Engineer: The target is a DUF4287 domain-containing protein from Actinomycetes: MSQFRSVQTQQTHESLIDRLPKVTGHDLAHWLQRVEEGPGLLRFAERVNWLRDEHNLPHNYAAALVHEADLRRRAIKV

The starting antibody Fv, numbered sequentially along each of its heavy (HC) and light (LC) chains, is: VH: QVQLVESGGGVVQPGGSLRLSCAASGFTFSSYEMHWVRQVPGKGLEWVAIIMAKSGRQYYADSVQGRFTISRDNSKKTLFLRMNSLRAEDTAVYYCAKPEGFRPYFAYWGQGTLVTVSS VL: DIQMTQSPSTLSASVGDRVTITCRASQGIRNYLAWYQQKPGKAPKLLIYKASSLQSGVPSRFSGSGSGTEFTLTITSLQPEDFATYYCQQNSDYYTFGQGTKVEIK

Co-folded model of the target and the binder:
Amino acid sequence: MSQFRSVQTQQTHESLIDRLPKVTGHDLAHWLQRVEEGPGLLRFAERVNWLRDEHNLPHNYAAALVHEADLRRRAIKV
Amino acid sequence: QVQLVESGGGVVQPGGSLRLSCAASGFTFSSYEMHWVRQVPGKGLEWVAIIMAKSGRQYYADSVQGRFTISRDNSKKTLFLRMNSLRAEDTAVYYCAKPEGFRPYFAYWGQGTLVTVSS
Amino acid sequence: DIQMTQSPSTLSASVGDRVTITCRASQGIRNYLAWYQQKPGKAPKLLIYKASSLQSGVPSRFSGSGSGTEFTLTITSLQPEDFATYYCQQNSDYYTFGQGTKVEIK
Repeated sequence: MSQFRSVQTQQTHESLIDRLPKVTGHDLAHWLQRVEEGPGLLRFAERVNWLRDEHNLPHNYAAALVHEADLRRRAIKV
Repeated sequence: QVQLVESGGGVVQPGGSLRLSCAASGFTFSSYEMHWVRQVPGKGLEWVAIIMAKSGRQYYADSVQGRFTISRDNSKKTLFLRMNSLRAEDTAVYYCAKPEGFRPYFAYWGQGTLVTVSS
Repeated sequence: DIQMTQSPSTLSASVGDRVTITCRASQGIRNYLAWYQQKPGKAPKLLIYKASSLQSGVPSRFSGSGSGTEFTLTITSLQPEDFATYYCQQNSDYYTFGQGTKVEIK
């Protein structure tokens, strides 16, 4: 059950990142820079809310973007 | 030219209340988050609060959470800090501050307004 | 809470000296660090952002370096107007300032 949910979350994440430029008019690099240069709010929910409220991103795109930024910030490796 | 002018500081007893104002000009006020930062005379700097540009969401340092309220009036280009339940350790010069663009670095500061909490 | 520790607390120097101030973070903050200069009775002035980027209008004798937990501010030829207090500030998790380094005339 948890393995199934993890697979769906990963596939959804990659799909949202791939669609980000078309939906928002800006590429991933643009948004990653916005997140990096945003206010010093570390918590996941705070950064998601900032993207939603200040940059009008839909929730799922904001969450995917913050997650992607976190992966790159931590240099998380498989 | 970006200008930030604080006012409303003064002497107040412990447990008292005070409201600070920061008049802003020279930029599109409604486009930027705004901050309060304080400094005990002769000592270090402490960030106090932020309010977001569009949503008006507010975040506070732990030292002031539940006692201070940051707010803004975008039509009047004014930032506020309402301080309740004041303590001696709240004695400081209070600055309003603006980031450079959207970067979280305080490029613009007012002259500061002094709040003294003493019995 | 990310704590920022500056050293030295006070530094005596002469005009023309090379001055180095160190700032240490209690945990990794990558390059999310700024340096400020403050003179008595004045608000802080931003000098360096992103650890090493020079703010517009700041003389090139100021430079910043470091990443992770250790950072330095260097003034390569101290001028009379550089006698001031210097603060580092992280913005990786909210905002925390170092306690300051006062640069005094020798």

Analyst: Every structure and binding outcome here comes from computation, not measurement.

Engineer: What happens with HC serine 55 to phenylalanine plus HC arginine 103 to proline? Ser55 packs against target Asp53 and hydrogen-bonds to Glu54, while Arg103 rests on target Glu37.

Analyst: Predicted binding is sharply reduced, and the variant has no reliable pose. Both mutations remove polar side chains beside acidic target residues, so either could be responsible.

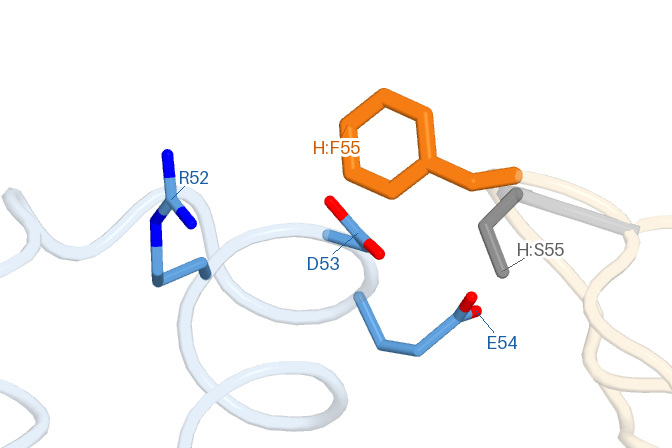
HC serine 55 to phenylalanine, overlaid on the earlier pose near target Asp53 and Glu54, with the old side chain gray, the new one orange and the target blue. Throughout, dashed lines are the polar contacts of just the one model drawn; the text follows the consensus of the predictions, so the two can differ.

Engineer: How about HC methionine 52 to valine, alanine 53 to phenylalanine and phenylalanine 102 to tyrosine? Met52 lies against target Pro39 and Leu41. Ala53 grazes target Glu54, and Phe102 grazes Glu37 and Gly38.

Analyst: The combination reduces predicted binding. Its placement is uncertain, so I cannot tell whether the shorter valine or the added bulk matters more.

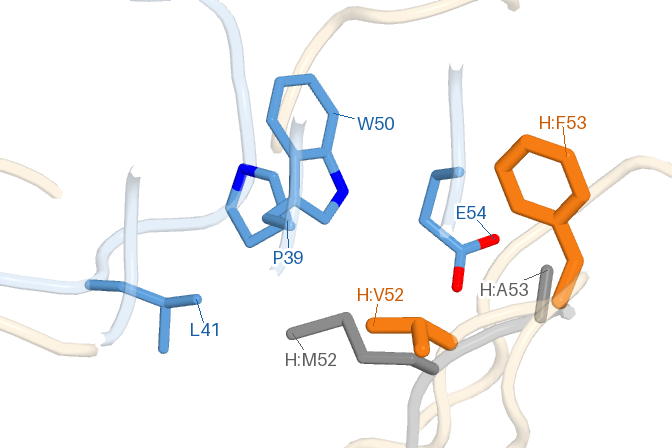
HC methionine 52 to valine and alanine 53 to phenylalanine, with target Pro39, Leu41, Trp50 and Glu54.

Engineer: Take HC arginine 57 to lysine, HC arginine 103 to serine and LC tyrosine 95 to tryptophan. Arg57 packs on target Asn49 and forms a salt bridge with Asp53, Arg103 meets target Glu37, and Tyr95 sits against target Gly40, hydrogen-bonding to its backbone.

Analyst: Predicted binding is reduced, with no trustworthy arrangement to inspect. Lysine keeps the charge at 57, but the other mutations remove a charge and a bonding hydroxyl, and their effects cannot be separated.

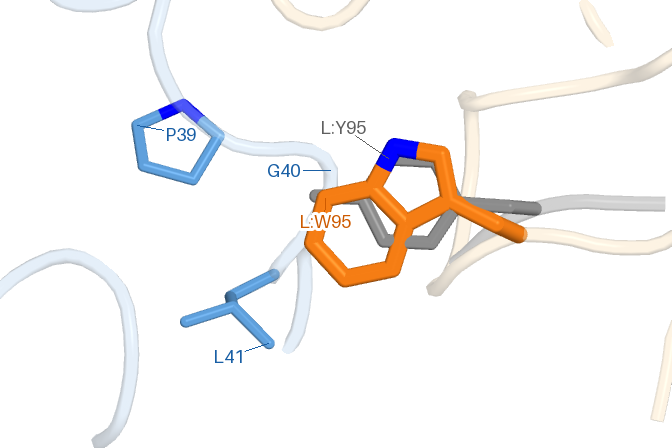
LC tyrosine 95 to tryptophan beside target Pro39, Gly40 and Leu41.

Engineer: What about HC arginine 57 to tyrosine with HC arginine 103 to asparagine? These are the residues facing target Asp53 and Glu37, respectively.

Analyst: There is a large reduction in predicted binding, and the pose is unresolved. Removing two positive charges from an acidic surface is a plausible cause.

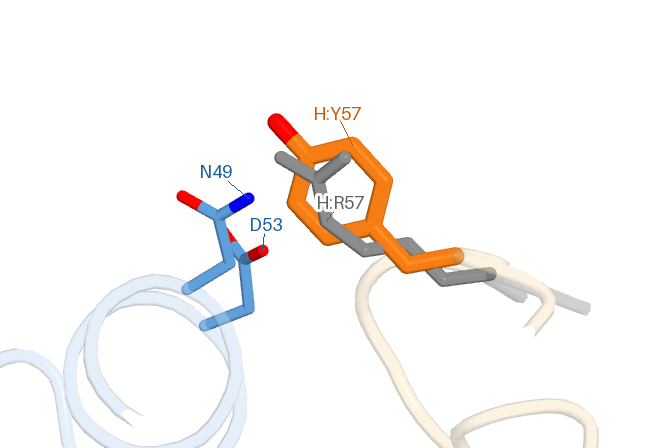
HC arginine 57 to tyrosine near target Asn49 and Asp53.

Engineer: And LC tyrosine 94 to phenylalanine alone? Tyr94 packs on target Leu41, hydrogen-bonds to Glu46 and makes a backbone-to-backbone bond with Gly40.

Analyst: Predicted binding is reduced, and the model cannot place the antibody with confidence. Only the hydroxyl is removed, which suggests that its bond to target Glu46 matters.

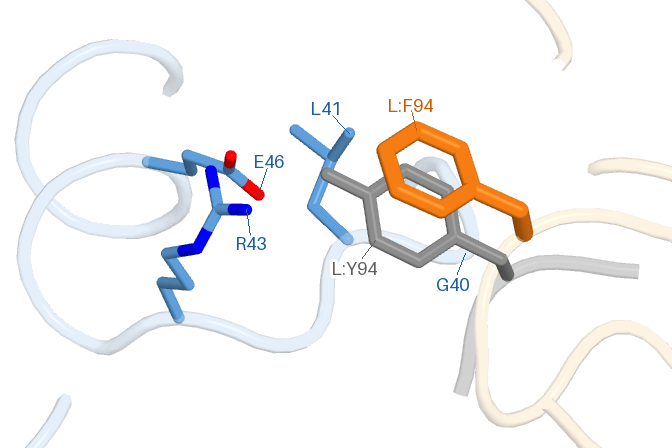
LC tyrosine 94 to phenylalanine among target Gly40, Leu41, Arg43 and Glu46.

Engineer: Suppose LC tyrosine 94 to phenylalanine comes with LC tyrosine 32 to aspartate. Tyr32 leans on target Glu36.

Analyst: That pair also reduces predicted binding and leaves the pose in doubt. Aspartate might repel target Glu36, but Phe94 already costs on its own. The starting design remains the running best.

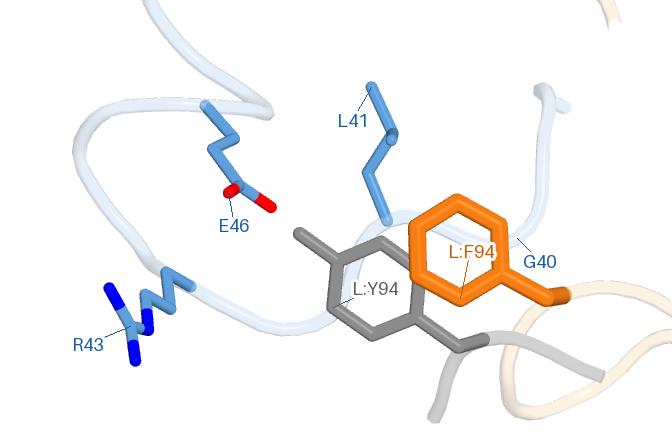
LC tyrosine 94 to phenylalanine, with target Gly40, Leu41, Arg43 and Glu46 drawn.

Engineer: What does HC arginine 103 to leucine do by itself, where Arg103 packs against target Glu37?

Analyst: Predicted binding is reduced, again without a dependable pose. Proline, serine and asparagine here also appear only in weaker variants, so arginine's reach and charge probably suit this acidic stretch.

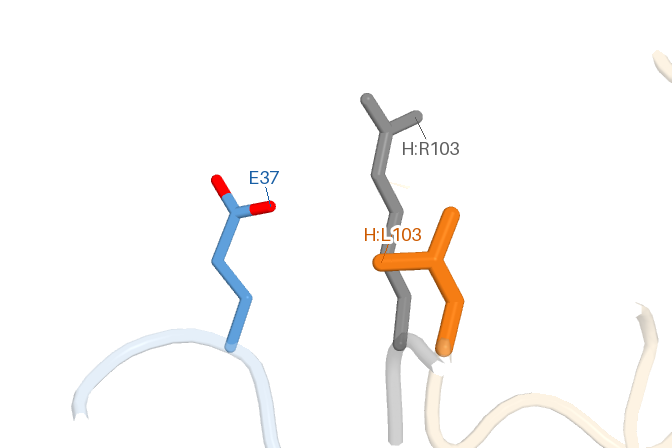
HC arginine 103 to leucine next to target Glu37.

Engineer: Consider HC methionine 52 to leucine, alanine 53 to isoleucine and phenylalanine 102 to proline. Met52 covers target Pro39 and Leu41, while Ala53 only brushes target Glu54, and Phe102 brushes Glu37 and Gly38.

Analyst: Predicted binding is improved, and this becomes the running best. Leu52 and Ile53 touch the target lightly, while Pro102 packs on target Glu37. HC Arg103 gains a hydrogen bond to the target Gly38 backbone, LC Asp93 a salt bridge with target Arg73, and LC Tyr94 contact with target Leu42. Proline may steady CDR-H3, though no mutation is isolated.

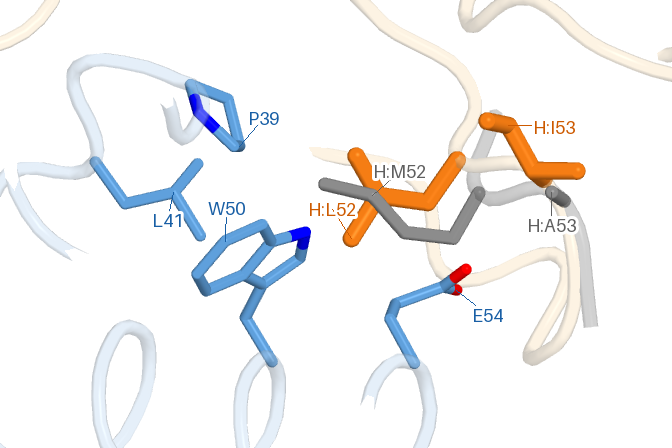
HC methionine 52 to leucine and alanine 53 to isoleucine, with target Pro39, Leu41, Trp50 and Glu54.

Engineer: On that design, how does LC aspartate 93 to serine fare? Asp93 packs on target Leu42 and pairs with Arg73.

Analyst: Predicted binding is greatly improved, so Ser93 joins the running best. Serine just skims target Gly40 and Leu42. The salt bridge goes, as does the HC Ser55 side-chain bond to target Glu54, but HC Pro102 now packs on target Gly38 and Trp50, and HC Arg103 on Gly38. A small neutral residue may let the neighboring loops settle more closely.

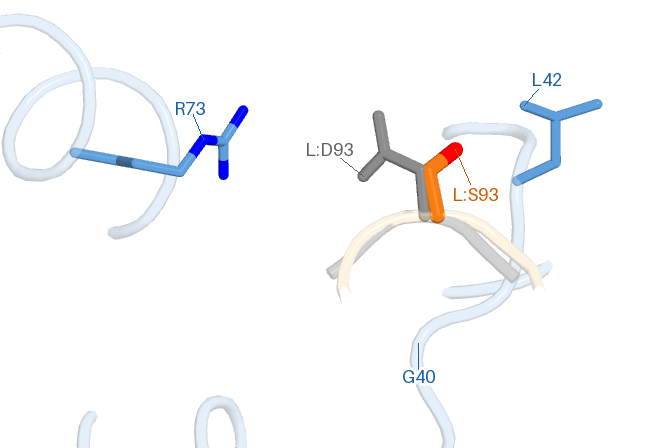
LC aspartate 93 to serine near target Gly40, Leu42 and Arg73.

Engineer: What about HC arginine 57 to isoleucine? Arg57 still contacts target Asn49 and bridges to Asp53.

Analyst: Predicted binding is heavily reduced. Isoleucine keeps the Asn49 contact but cannot pair with Asp53, and nearby HC Lys54 loses packing and a hydrogen bond with target Glu54. New contacts with target Trp50 do not compensate, so the salt bridge probably anchors CDR-H2.

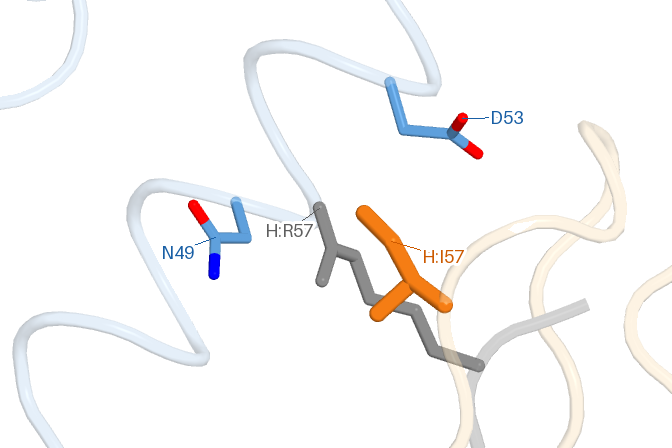
HC arginine 57 to isoleucine beside target Asn49 and Asp53.

Engineer: Now LC serine 93 to aspartate with LC tyrosine 94 to lysine. Ser93 skims target Gly40 and Leu42, while Tyr94 packs on target Leu41 and Leu42 and bonds to Gly40 and Glu46.

Analyst: This variant's predicted binding is greatly reduced. Lys94 retains only the backbone bond to Gly40, and Asp93 does not recover its salt bridge. Losing the tyrosine's ring and hydroxyl likely hurts, but the pair also undoes a favorable mutation.

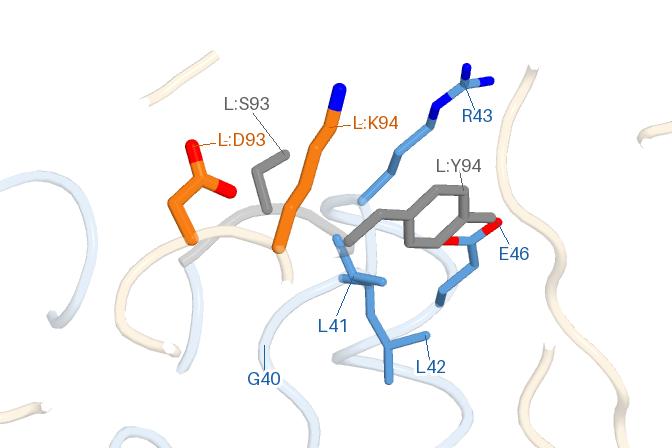
LC tyrosine 94 to lysine and serine 93 to aspartate, with target Gly40, Leu41, Leu42 and Glu46.

Engineer: And LC serine 93 to tyrosine alone, replacing that light touch on target Gly40 and Leu42?

Analyst: Predicted binding is reduced by a wide margin. Tyr93 packs on target Leu42 and hydrogen-bonds to Arg73, so the contacts do not explain the drop. Both aspartate and tyrosine can engage Arg73 yet trail serine, which suggests that staying small matters more.

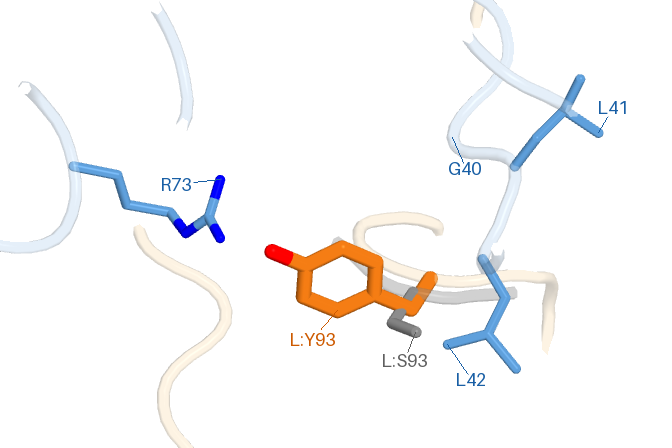
LC serine 93 to tyrosine among target Gly40, Leu41, Leu42 and Arg73.

Engineer: What happens with LC tyrosine 95 to serine? In the running best, Tyr95 packs on target Pro39 and hydrogen-bonds to its backbone.

Analyst: The reduction in predicted binding is large, and no convincing pose emerges. Serine keeps a hydroxyl, but presumably cannot reach the backbone or cover the proline as the ring does.

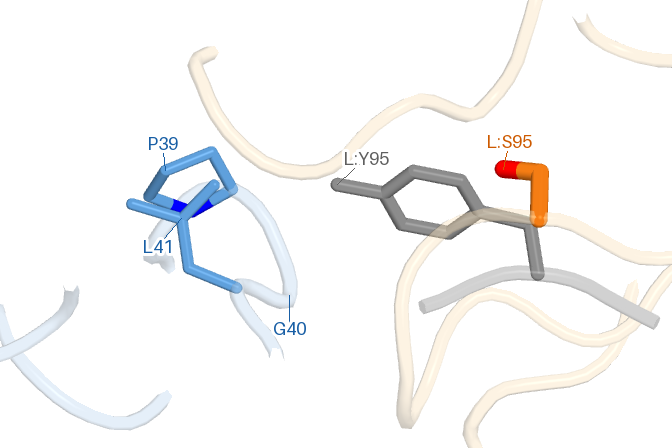
LC tyrosine 95 to serine beside target Pro39, Gly40 and Leu41.

Engineer: Take HC glutamate 33 to tyrosine with HC leucine 52 to methionine. Glu33 is marginally in contact with target Trp50, and Leu52 with Leu41 and Trp50.

Analyst: Predicted binding is improved, and both mutations enter the running best. Tyr33 hydrogen-bonds to target Trp50 and Glu54, while Met52 only grazes them. HC Pro102 adds packing on target Pro39, and LC Arg30 forms a salt bridge with target Glu36. Replacing a negative charge near Glu54 with a hydrogen-bond donor plausibly helps, although Tyr33 is not tested alone.

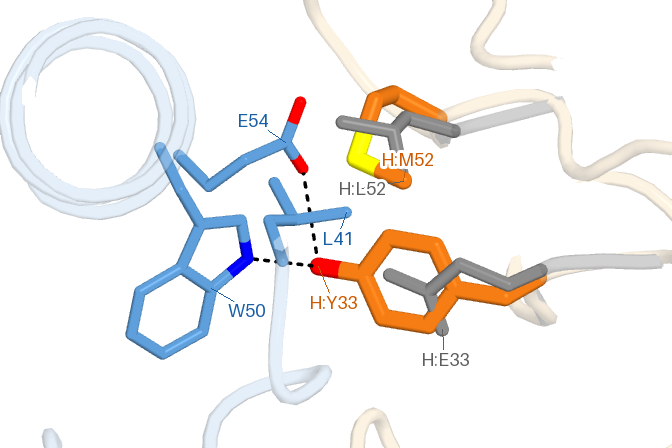
HC glutamate 33 to tyrosine and leucine 52 to methionine, with target Leu41, Trp50 and Glu54.

Engineer: How about HC isoleucine 53 to alanine with HC proline 102 to phenylalanine? Ile53 brushes target Glu54, and Pro102 packs on target Gly38, Pro39 and Trp50.

Analyst: Returning to those starting residues strongly reduces predicted binding. Ala53 still brushes Glu54, but Phe102 lies against target Trp50 and His55, away from Gly38 and Pro39. HC Arg103 loses its hydrogen bonds to the target backbone at Glu36 and Gly38. That fits proline shaping CDR-H3, though position 53 may contribute.

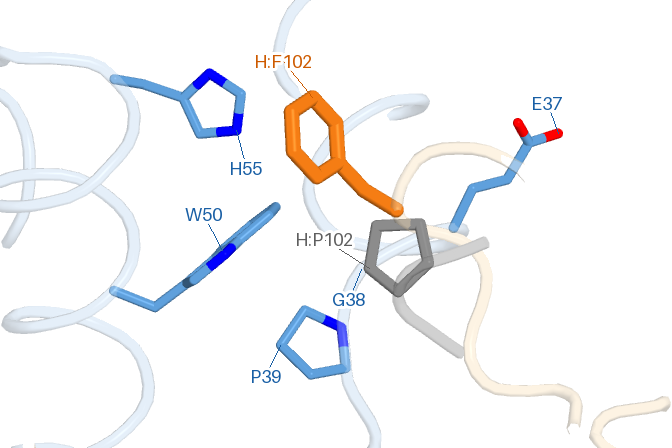
HC proline 102 to phenylalanine near target Gly38, Pro39, Trp50 and His55.

Engineer: What about HC proline 104 to arginine, LC tyrosine 32 to asparagine and LC tyrosine 95 to phenylalanine? Pro104 and Tyr95 both pack on target Pro39, with Tyr95 also bonding to its backbone. Tyr32 packs on and hydrogen-bonds to target Glu36.

Analyst: Predicted binding is substantially reduced. Arg104 bonds to the target backbone at Val35, Glu36 and Gly38, but HC Pro102 loses its packing. Asn32 keeps only the hydrogen bond, and Phe95 hardly reaches Pro39. The new bonds seem not to repay the lost close fit, though the blame cannot be assigned to one mutation.

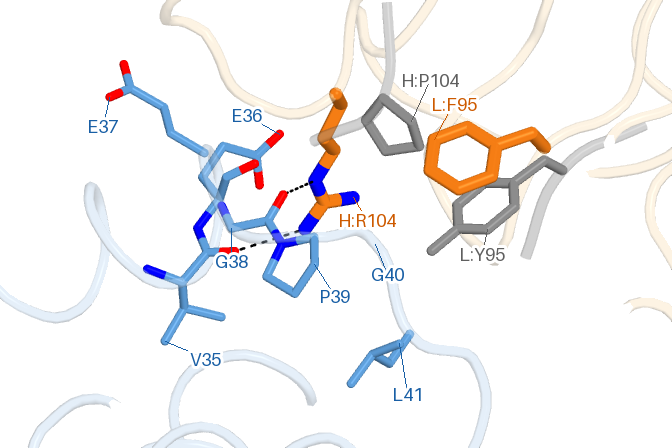
HC proline 104 to arginine and LC tyrosine 95 to phenylalanine along target residues Val35 to Leu41.

Engineer: Which design is best overall?

Analyst: The one carrying HC Tyr33, Ile53 and Pro102 and LC Ser93, with HC Met52 restored. Its predicted binding is greatly improved over the start, and its modelled interface is confident: VH: QVQLVESGGGVVQPGGSLRLSCAASGFTFSSYYMHWVRQVPGKGLEWVAIIMIKSGRQYYADSVQGRFTISRDNSKKTLFLRMNSLRAEDTAVYYCAKPEGPRPYFAYWGQGTLVTVSS VL: DIQMTQSPSTLSASVGDRVTITCRASQGIRNYLAWYQQKPGKAPKLLIYKASSLQSGVPSRFSGSGSGTEFTLTITSLQPEDFATYYCQQNSSYYTFGQGTKVEIK

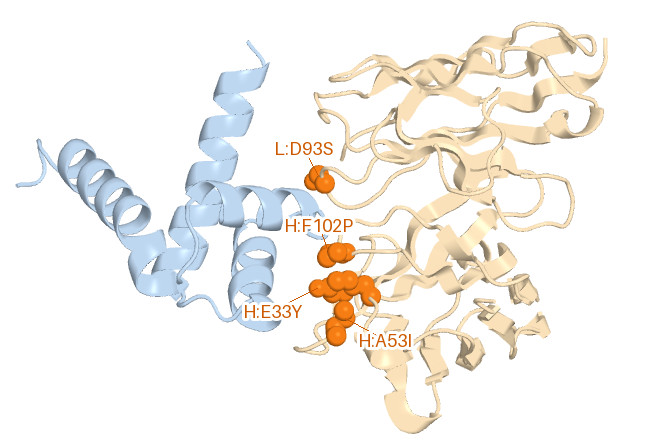
The whole final complex, with the target pale blue, the binder pale orange and side chains that differ from the start as orange spheres.

Engineer: So what does this target want from a binder?

Analyst: The predictions favor a close fit around the target's Gly38 to Leu42 loop. HC Pro102 and Pro104 pack against it, LC Tyr95 bonds to its backbone, and LC Tyr94 covers its leucines while reaching target Glu46, alongside HC Tyr59.

On the acidic helices, they favor positive charges and hydrogen-bond donors: HC Arg57 for target Asp53, HC Arg103 for the backbone from target Glu36 to Gly38, and LC Arg30 and Tyr32 for target Glu36. HC Tyr33, Lys54 and Ser55 surround target Glu54. Support is clearest for HC Arg57 and Arg103 and LC Ser93, Tyr94 and Tyr95, where single mutations isolate the effect.

They argue against replacing those two arginines, removing the ring or hydroxyl from those two tyrosines, or putting an acidic or bulky residue at LC 93. An extra hydrogen bond or salt bridge is not enough to make a better design here.